Designing a nanobody against ribosomal protein L14E/L6E/L27E

The nanobody covered a mixed surface on ribosomal protein L14E/L6E/L27E from Lachnospiraceae: a stretch of strands and the neighbouring loops, where charged side chains lay among hydrophobic ones. All structures and binding effects here were model predictions, and experiments might show otherwise.

Target sequence: MLEIERGMVVKSLAGHDKTQLYVIISVEGEYVYLADGKCRTMDHLKKKKKKHIQLTSYVDEDIRLGGRIENSSIRKLLKSVAAKQELEIQS

Starting nanobody: QVQLVESGGGLVQAGGSLRLSCAASGSNFRTGMMGWYRQAPGKQRELVAVIRGSGDTNYADSVEGRSTISSDNAKNTVYLQLSSLKPEDTAVYYCNALIQFLSGDNSARFYWGQGTQVTVSS

This is the structural model for those sequences.
Amino acid sequence: MLEIERGMVVKSLAGHDKTQLYVIISVEGEYVYLADGKCRTMDHLKKKKKKHIQLTSYVDEDIRLGGRIENSSIRKLLKSVAAKQELEIQS
Amino acid sequence: QVQLVESGGGLVQAGGSLRLSCAASGSNFRTGMMGWYRQAPGKQRELVAVIRGSGDTNYADSVEGRSTISSDNAKNTVYLQLSSLKPEDTAVYYCNALIQFLSGDNSARFYWGQGTQVTVSS
């Protein structure tokens, strides 16, 4: 079982934002704090339980290692992941 | 630039208590989260406790019931009271803060303190 870690790109499994992509900014007990760089910026993180997210195989190494986090970089990351996942479905 | 300054570590006997402090200094920022992680020799760094500006707190299971995190927002300072200390609590304790810059992009960065040694003897 993979450990849930900061920097992982995840998909929401439940709620209003089901299927939406986020990057994990912080893991705090049974909760994760998520950003998409758009509606959920670094000053407005979304709190979810670990059981309500699904991990993808994508990880941002700068965030994982504690680097600078810009909302624009998060938006670019998630756009790239979404595009890669779209190609996988169509192939 | 932002600096995190830790204090309050040291040697204590099992069953004792310690209070750790961490102050964030600098200008043009606010703290989105402050807290403590610890790393024992040969182990990965792990969460101890965090507190957010909202007052929300999260504790690791290993210290829940034996620790209290609090903040003095006017001083950008966080405190961790640890009690009923066990030899297993021996580690370097690192202050960690998510610093939100007051410039226009709402960018943020995690900062770490230098670490303070806590040693619990049996």

Residues are numbered sequentially along each chain, without an antibody scheme. At the start, the binder's second complementarity-determining region (CDR2) faced target strand residues Glu28, Tyr33 and Lys47. CDR3 lay against target loop residues Met42, Asp43 and Arg68 to Glu70. Each variant was made from the running best and compared with it. Replacements always refer to the binder.

1. Asp105→Gln changed a CDR3 residue that sat near the like charge of target Glu70 and made a backbone hydrogen bond to target Asn71. For this variant, predicted binding deteriorated, and it was dropped. No reliable placement on the target emerged. Removing a repulsion might have been expected to help, and the contacts did not explain the result.

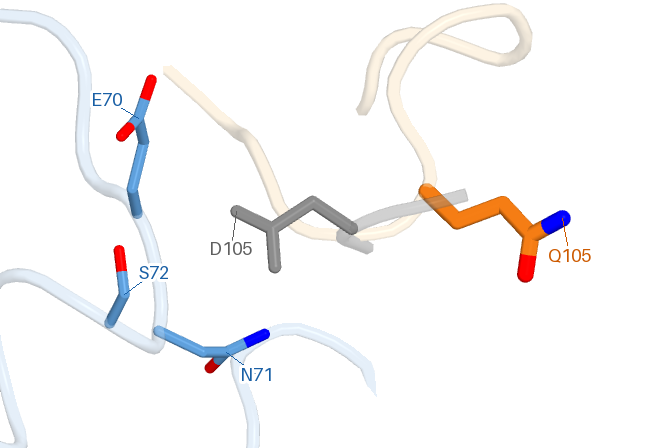
Asp105→Gln near target Glu70, Asn71 and Ser72, with the old side chain gray, the new one orange and target residues blue. Dashes in these pictures mark polar contacts in a single prediction; the text counts only contacts that most of the models share.

2. Arg52→Lys came with Asn106→Tyr. In CDR2, Arg52 formed a salt bridge with target Glu28 and packed against target Tyr33; in CDR3, Asn106 made a backbone hydrogen bond to target Asn71. Once both were replaced, predicted recognition of the target deteriorated sharply, and the pair was discarded. The binding geometry became uncertain, and neither replacement could be blamed individually.

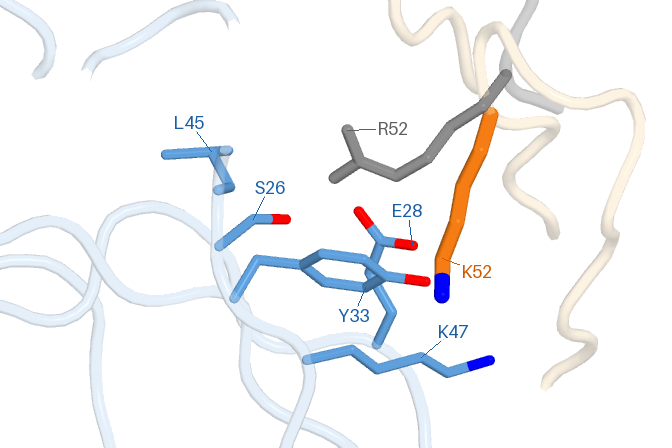
Arg52→Lys, overlaid on the earlier design's pose, near target Glu28, Tyr33 and Lys47.

3. Arg52→Lys was next paired with Asn58→Lys, so both CDR2 residues changed had been bonded to target Glu28, Asn58 through a hydrogen bond. The predicted consequence was greatly weakened binding, and the starting design stayed. The model found no dependable arrangement. Lys52 was common to this variant and the last, which made it suspect, but it was never tested alone.

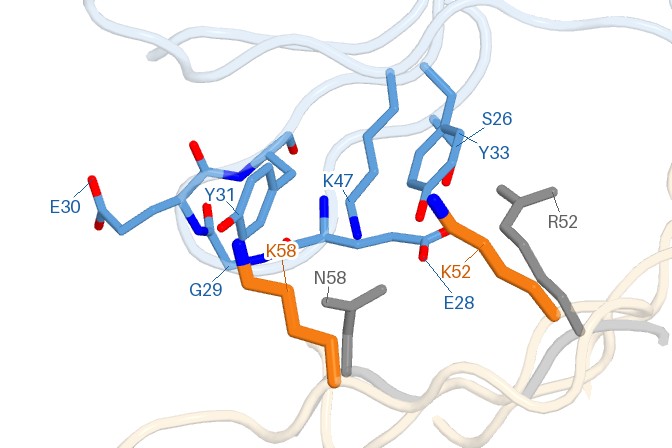
Arg52→Lys and Asn58→Lys, overlaid on the earlier design's pose, near target Glu28, Tyr31 and Tyr33.

4. Arg52→Ala cut the side chain that met target Glu28 and Tyr33 down to a methyl group. This binder was predicted to bind far more avidly than the running best, and replaced it. Ala52 only grazed target Tyr33, but binder Met33 now packed against that ring. Framework Tyr37 hydrogen-bonded to target Glu28 as binder Asn58 let go, and binder Gln100 switched its hydrogen bond from the target's Met42 backbone to Asp43. The long arginine had probably obstructed a fit worth more than its salt bridge.

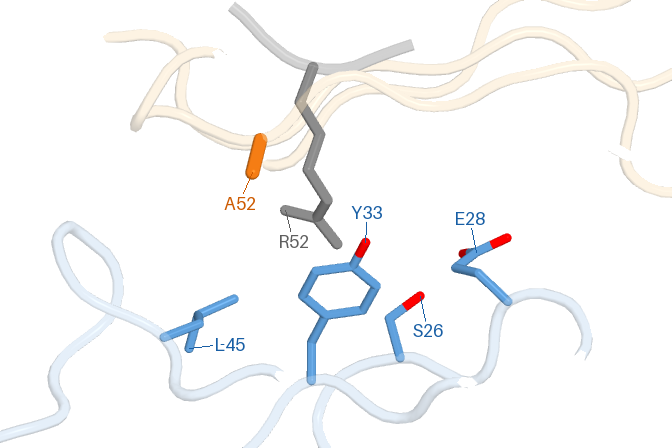
Arg52→Ala among target Ser26, Glu28, Tyr33 and Leu45.

5. Gly53→Arg added a side chain at a CDR2 position with no steady target contact. Given this replacement, the model expected improved binding, and Arg53 was carried forward. It merely brushed target Asp43, while binder Thr57 gained a backbone hydrogen bond to target Lys47. A positive charge near the acidic loop may have helped, as may a shift in CDR2.

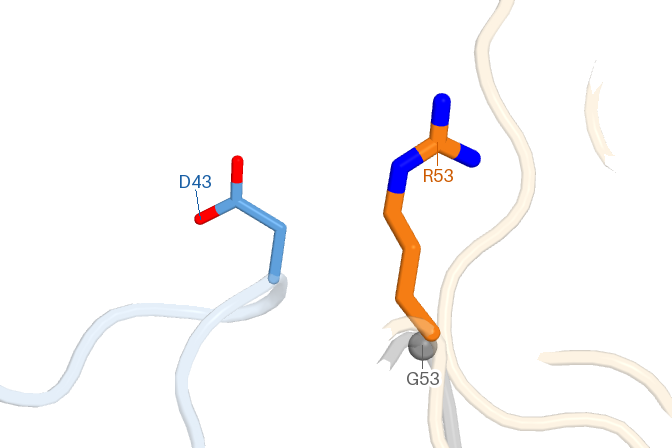
Gly53→Arg beside target Asp43.

6. Arg109→Phe changed a CDR3 residue resting on target Gly67. With it, the modelled complex seemed about as tightly bound, and the running best stood. Phe109 packed against target Gly67 and Arg68, and binder Ser107 gained a hydrogen bond to target Glu70. The added contacts apparently brought little net benefit.

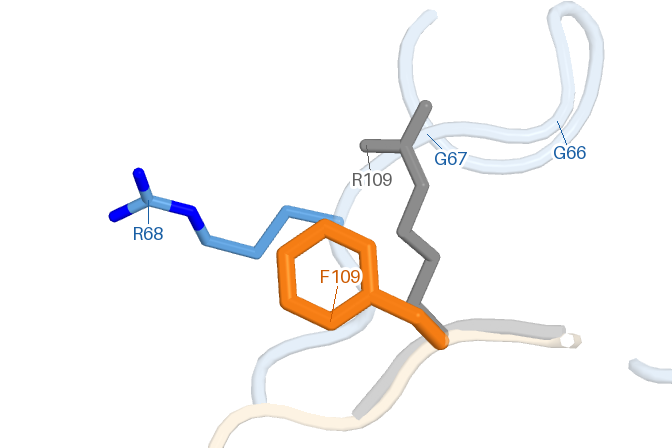
Arg109→Phe beside target Gly66, Gly67 and Arg68.

7. Met33→Leu came with Thr57→Pro. Met33, in CDR1, packed against target Ser26 and Tyr33, while the backbone of Thr57 bonded to target Lys47. For this variant, predicted binding improved, and both replacements were kept. Leu33 retained the contact with target Tyr33, Pro57 preserved the backbone bond, and binder Asn58 gained a hydrogen bond to target Tyr33. Both new residues are less flexible and may have steadied the site, though their effects were not separated.

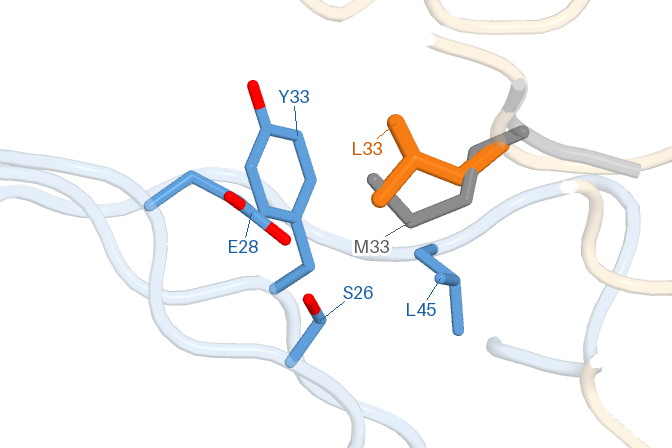
Met33→Leu among target Ser26, Glu28, Tyr33 and Leu45.

8. Ala52→Leu was combined with Arg109→Phe. Ala52 by now had no steady contact, and Arg109 still rested on target Gly67. Once these were made, predicted recognition improved, and the pair entered the running best. Leu52 packed against target Tyr33, and Phe109 against target Gly67 and Arg68. Binder Arg30 and Arg53 settled onto target Asp43, and binder Asp56 onto target Lys47. Since Phe109 alone had been neutral earlier, hydrophobic packing by Leu52 was the likelier cause, although it was not isolated.

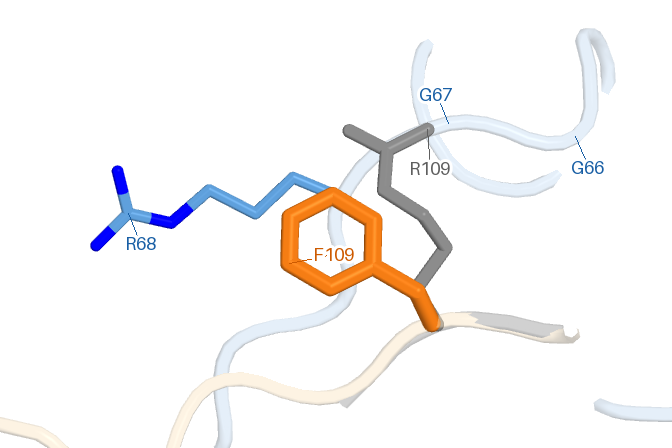
Arg109→Phe next to target Gly66, Gly67 and Arg68.

9. Val50→Ile came with Leu98→Asn. Val50, in CDR2, lay against target Glu28 and Tyr33, and Leu98, in CDR3, against target Met42 and Leu45. The predicted consequence was much weaker binding, so neither was retained. The binder had no well-defined position. A polar amide may have suited the hydrophobic patch poorly, or isoleucine may have crowded the strands.

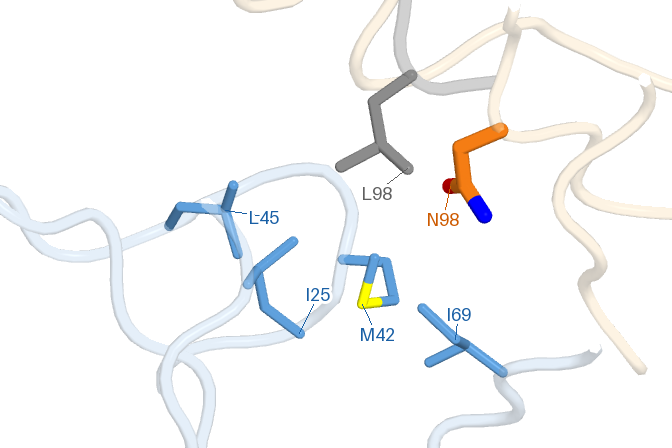
Leu98→Asn with target Ile25, Met42, Leu45 and Ile69.

10. Ala108→Leu enlarged a CDR3 residue that packed against target Met42 and shared a backbone-to-backbone hydrogen bond with target Ile69. This binder was expected to bind less avidly than the running best, and was set aside. Leu108 kept the bond and touched target Thr41, Met42 and Ile69. However, binder Arg30 and Arg53 lost their packing on target Asp43, and binder Gln100 lost a regained hydrogen bond to the target's Met42 backbone. The extra bulk probably disturbed the fit against that loop.

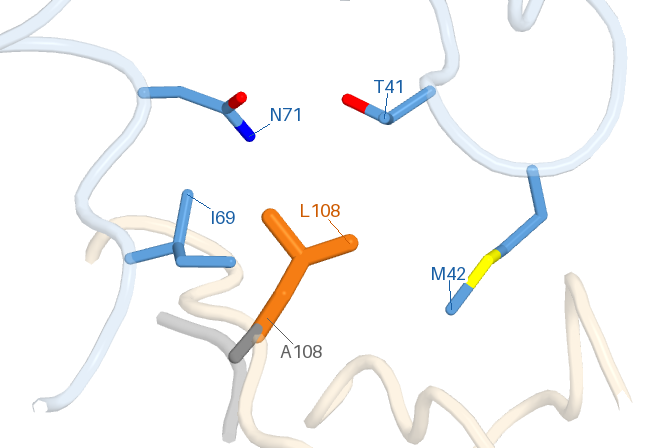
Ala108→Leu among target Thr41, Met42, Ile69 and Asn71.

11. Ser107→Ile changed a CDR3 residue lying against target Arg68. Given this replacement, the model expected essentially unaltered binding, and serine stayed. Ile107 reached target Glu70 as well as Arg68, but these charged neighbours presumably offered a hydrophobic side chain little reward.

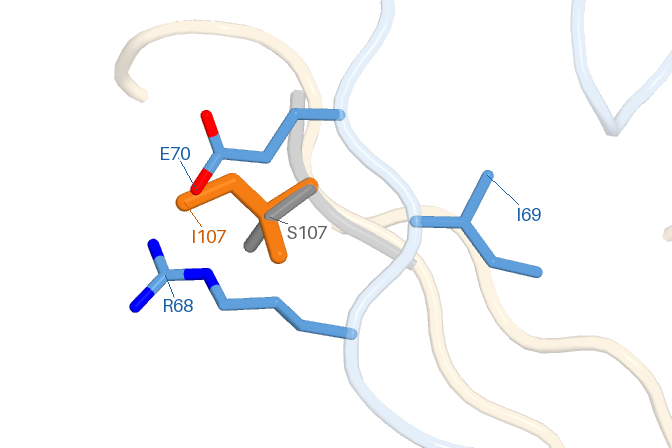
Ser107→Ile beside target Arg68, Ile69 and Glu70.

12. Leu33→Tyr came with Ser107→Glu, at binder positions touching target Tyr33 and Arg68 respectively. With both, the modelled complex seemed far more loosely bound, and the variant was dropped. The new tyrosine hydrogen-bonded to target Ser26 and touched target Leu45, while Glu107 lay against target Arg68 without a salt bridge. Binder Val50, Phe109 and Phe110 lost contact with target Glu28, Gly67 and Ile69 respectively. The larger ring may have shifted the binder, but the glutamate, near acidic target Glu70, could also have contributed.

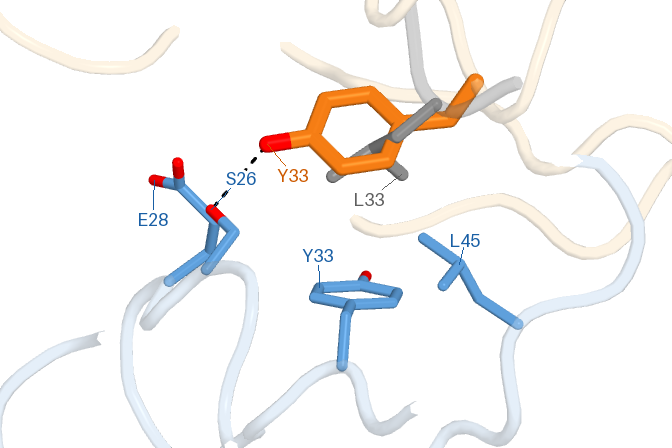
Binder Leu33→Tyr among target Ser26, Glu28, Tyr33 and Leu45.

13. Leu52→Tyr put an aromatic ring where leucine packed against target Tyr33. For this variant, predicted binding deteriorated severely, and leucine remained. The model could not place the binder with confidence. Together with the alanine and arginine results, this suggested limited room at position 52.

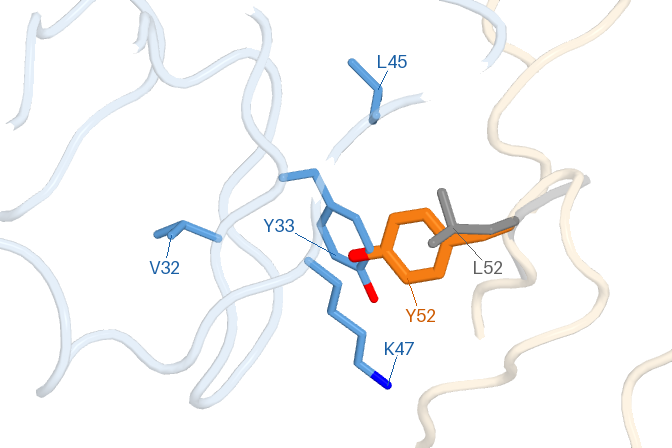
Leu52→Tyr, overlaid on the earlier design's pose, near target Tyr33, Leu45 and Lys47.

14. Asn106→His changed a CDR3 residue that now only skimmed target Ile69 and Asn71. After this replacement, predicted recognition continued much as before, and the running best was unchanged. His106 just reached target Ile69, and binder Gln100 lost its hydrogen bond to target Asp43. Neither side chain at position 106 appeared to contribute much.

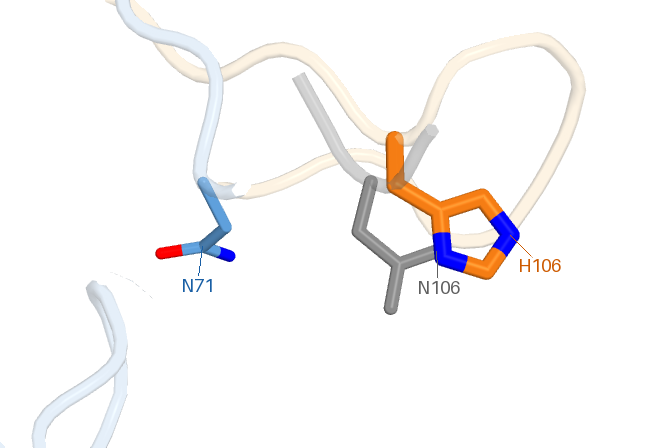
Asn106→His near target Asn71.

15. Leu52→Tyr was joined by Pro57→Gln, altering the CDR2 residues that packed against target Tyr33 and bonded through the backbone to target Lys47. The predicted consequence was greatly weakened binding, and both were rejected. No trustworthy arrangement emerged. Tyr52 alone had done the same, so little could be learned about Gln57.

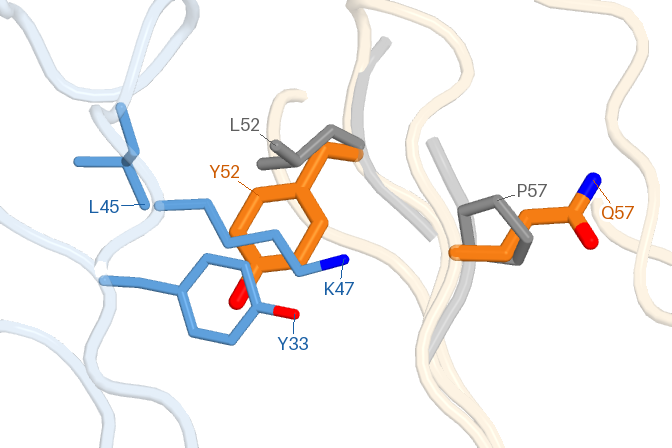
Leu52→Tyr and Pro57→Gln, overlaid on the earlier design's pose, near target Tyr33, Leu45 and Lys47.

16. Ala108→Val returned to the alanine that touched target Met42 and bonded to the target's Ile69 backbone. This binder was predicted to bind far less avidly than the running best, and was not kept. Val108 held the bond and packed against target Ile69, but left Met42. Binder Arg53 formed a salt bridge with target Asp43, yet it and binder Arg30 lost their packing there, as did binder Asp56 on target Lys47. Branching next to the backbone was perhaps even harder to accommodate than leucine's bulk.

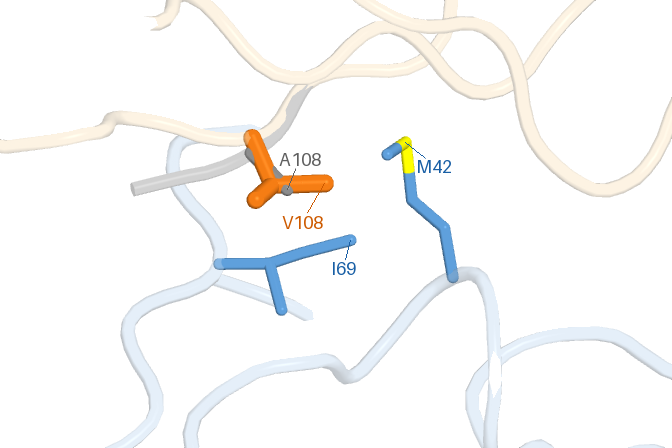
Ala108→Val beside target Met42 and Ile69.

17. Arg30→Lys came with Asn106→Ser. Arg30, in CDR1, packed against target Asp43 and formed a salt bridge with it, while Asn106 lightly touched target Ile69 and Asn71. Given the pair, the model expected about the same binding, and neither was adopted. Lys30 reproduced arginine's interactions, Ser106 had no steady contact, and binder Gln100 lost hydrogen bonds to target Asp43 and Asn71. Either positive residue seemed adequate at position 30.

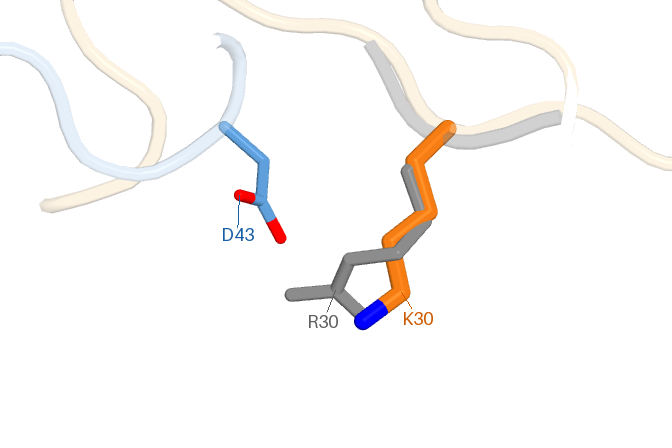
Arg30→Lys beside target Asp43.

18. Gly32→Tyr added a ring at a CDR1 position in slight contact with target Met42 and Asp43. With it, the modelled complex seemed much more loosely bound, and glycine stayed. Tyr32 packed against both residues, but binder Arg30 lost its salt bridge to target Asp43, and both it and binder Arg53 lost their packing there. The ring probably displaced these arginines, or the loop needed glycine's flexibility.

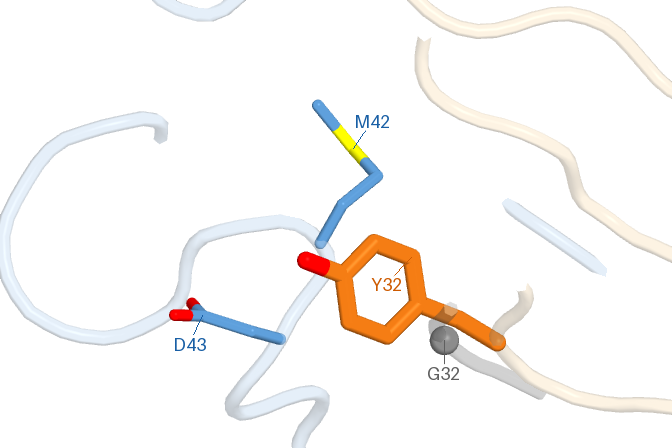
Gly32→Tyr beside target Met42 and Asp43.

19. Phe110→Trp enlarged a CDR3 ring that packed against target Ile25 and Ile69. For this variant, predicted binding persisted roughly unchanged, and phenylalanine was retained. Trp110 kept target Ile25 but exchanged Ile69 for Ser26, while binder Phe109 left target Gly67. Gains and losses seemed to cancel.

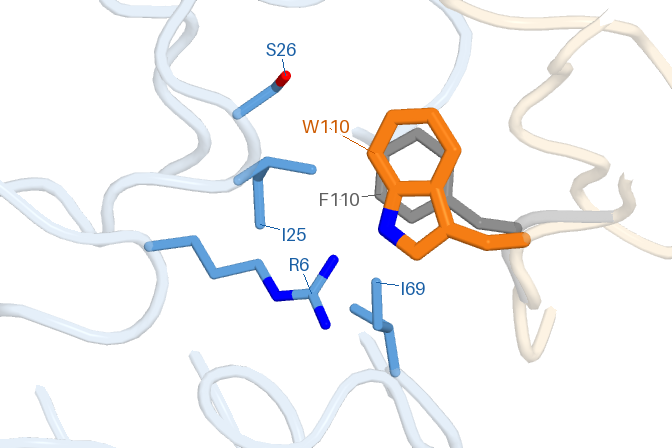
Phe110→Trp among target Arg6, Ile25, Ser26 and Ile69.

The best design overall was variant 8, which differed from the start by Met33→Leu, Arg52→Leu, Gly53→Arg, Thr57→Pro and Arg109→Phe. Its interface was modelled with confidence, and its predicted binding was far better than the starting design's.

Final nanobody: QVQLVESGGGLVQAGGSLRLSCAASGSNFRTGLMGWYRQAPGKQRELVAVILRSGDPNYADSVEGRSTISSDNAKNTVYLQLSSLKPEDTAVYYCNALIQFLSGDNSAFFYWGQGTQVTVSS

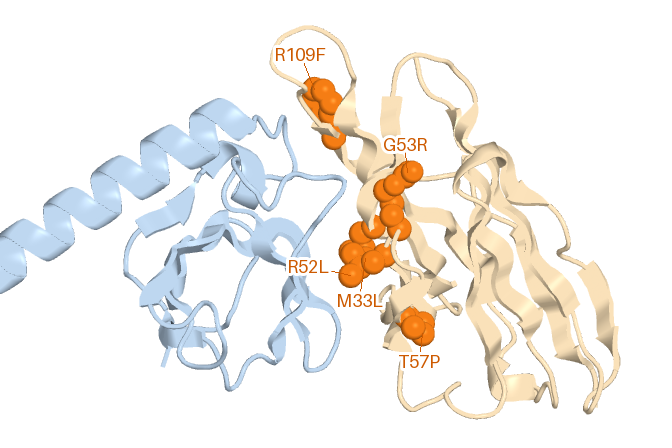
The whole final complex, with the target pale blue, the binder pale orange and side chains that differ from the start as orange spheres.

On the target's strands, the predictions favored moderately sized hydrophobic residues around Tyr33, supplied by binder Leu33, Val50 and Leu52. Binder Tyr37 and Asn58 provided hydrogen bonds around target Glu28, while binder Asp56 and the Pro57 backbone held target Lys47.

On the target's loops, they favored positive residues at binder positions 30 and 53 near Asp43. Binder Leu98 covered target Met42 and Leu45, an aromatic residue at 110 covered target Ile25, and a small Ala108 sat against target Met42 while bonding to the Ile69 backbone. Binder positions 106, 107 and 109 tolerated some variation.

The predictions argued against arginine or tyrosine at binder position 52, tyrosine in place of Gly32, enlarging Ala108, and exchanging Asp105 for glutamine. Added bulk that won local contacts while displacing its neighbours was the recurring thing to avoid.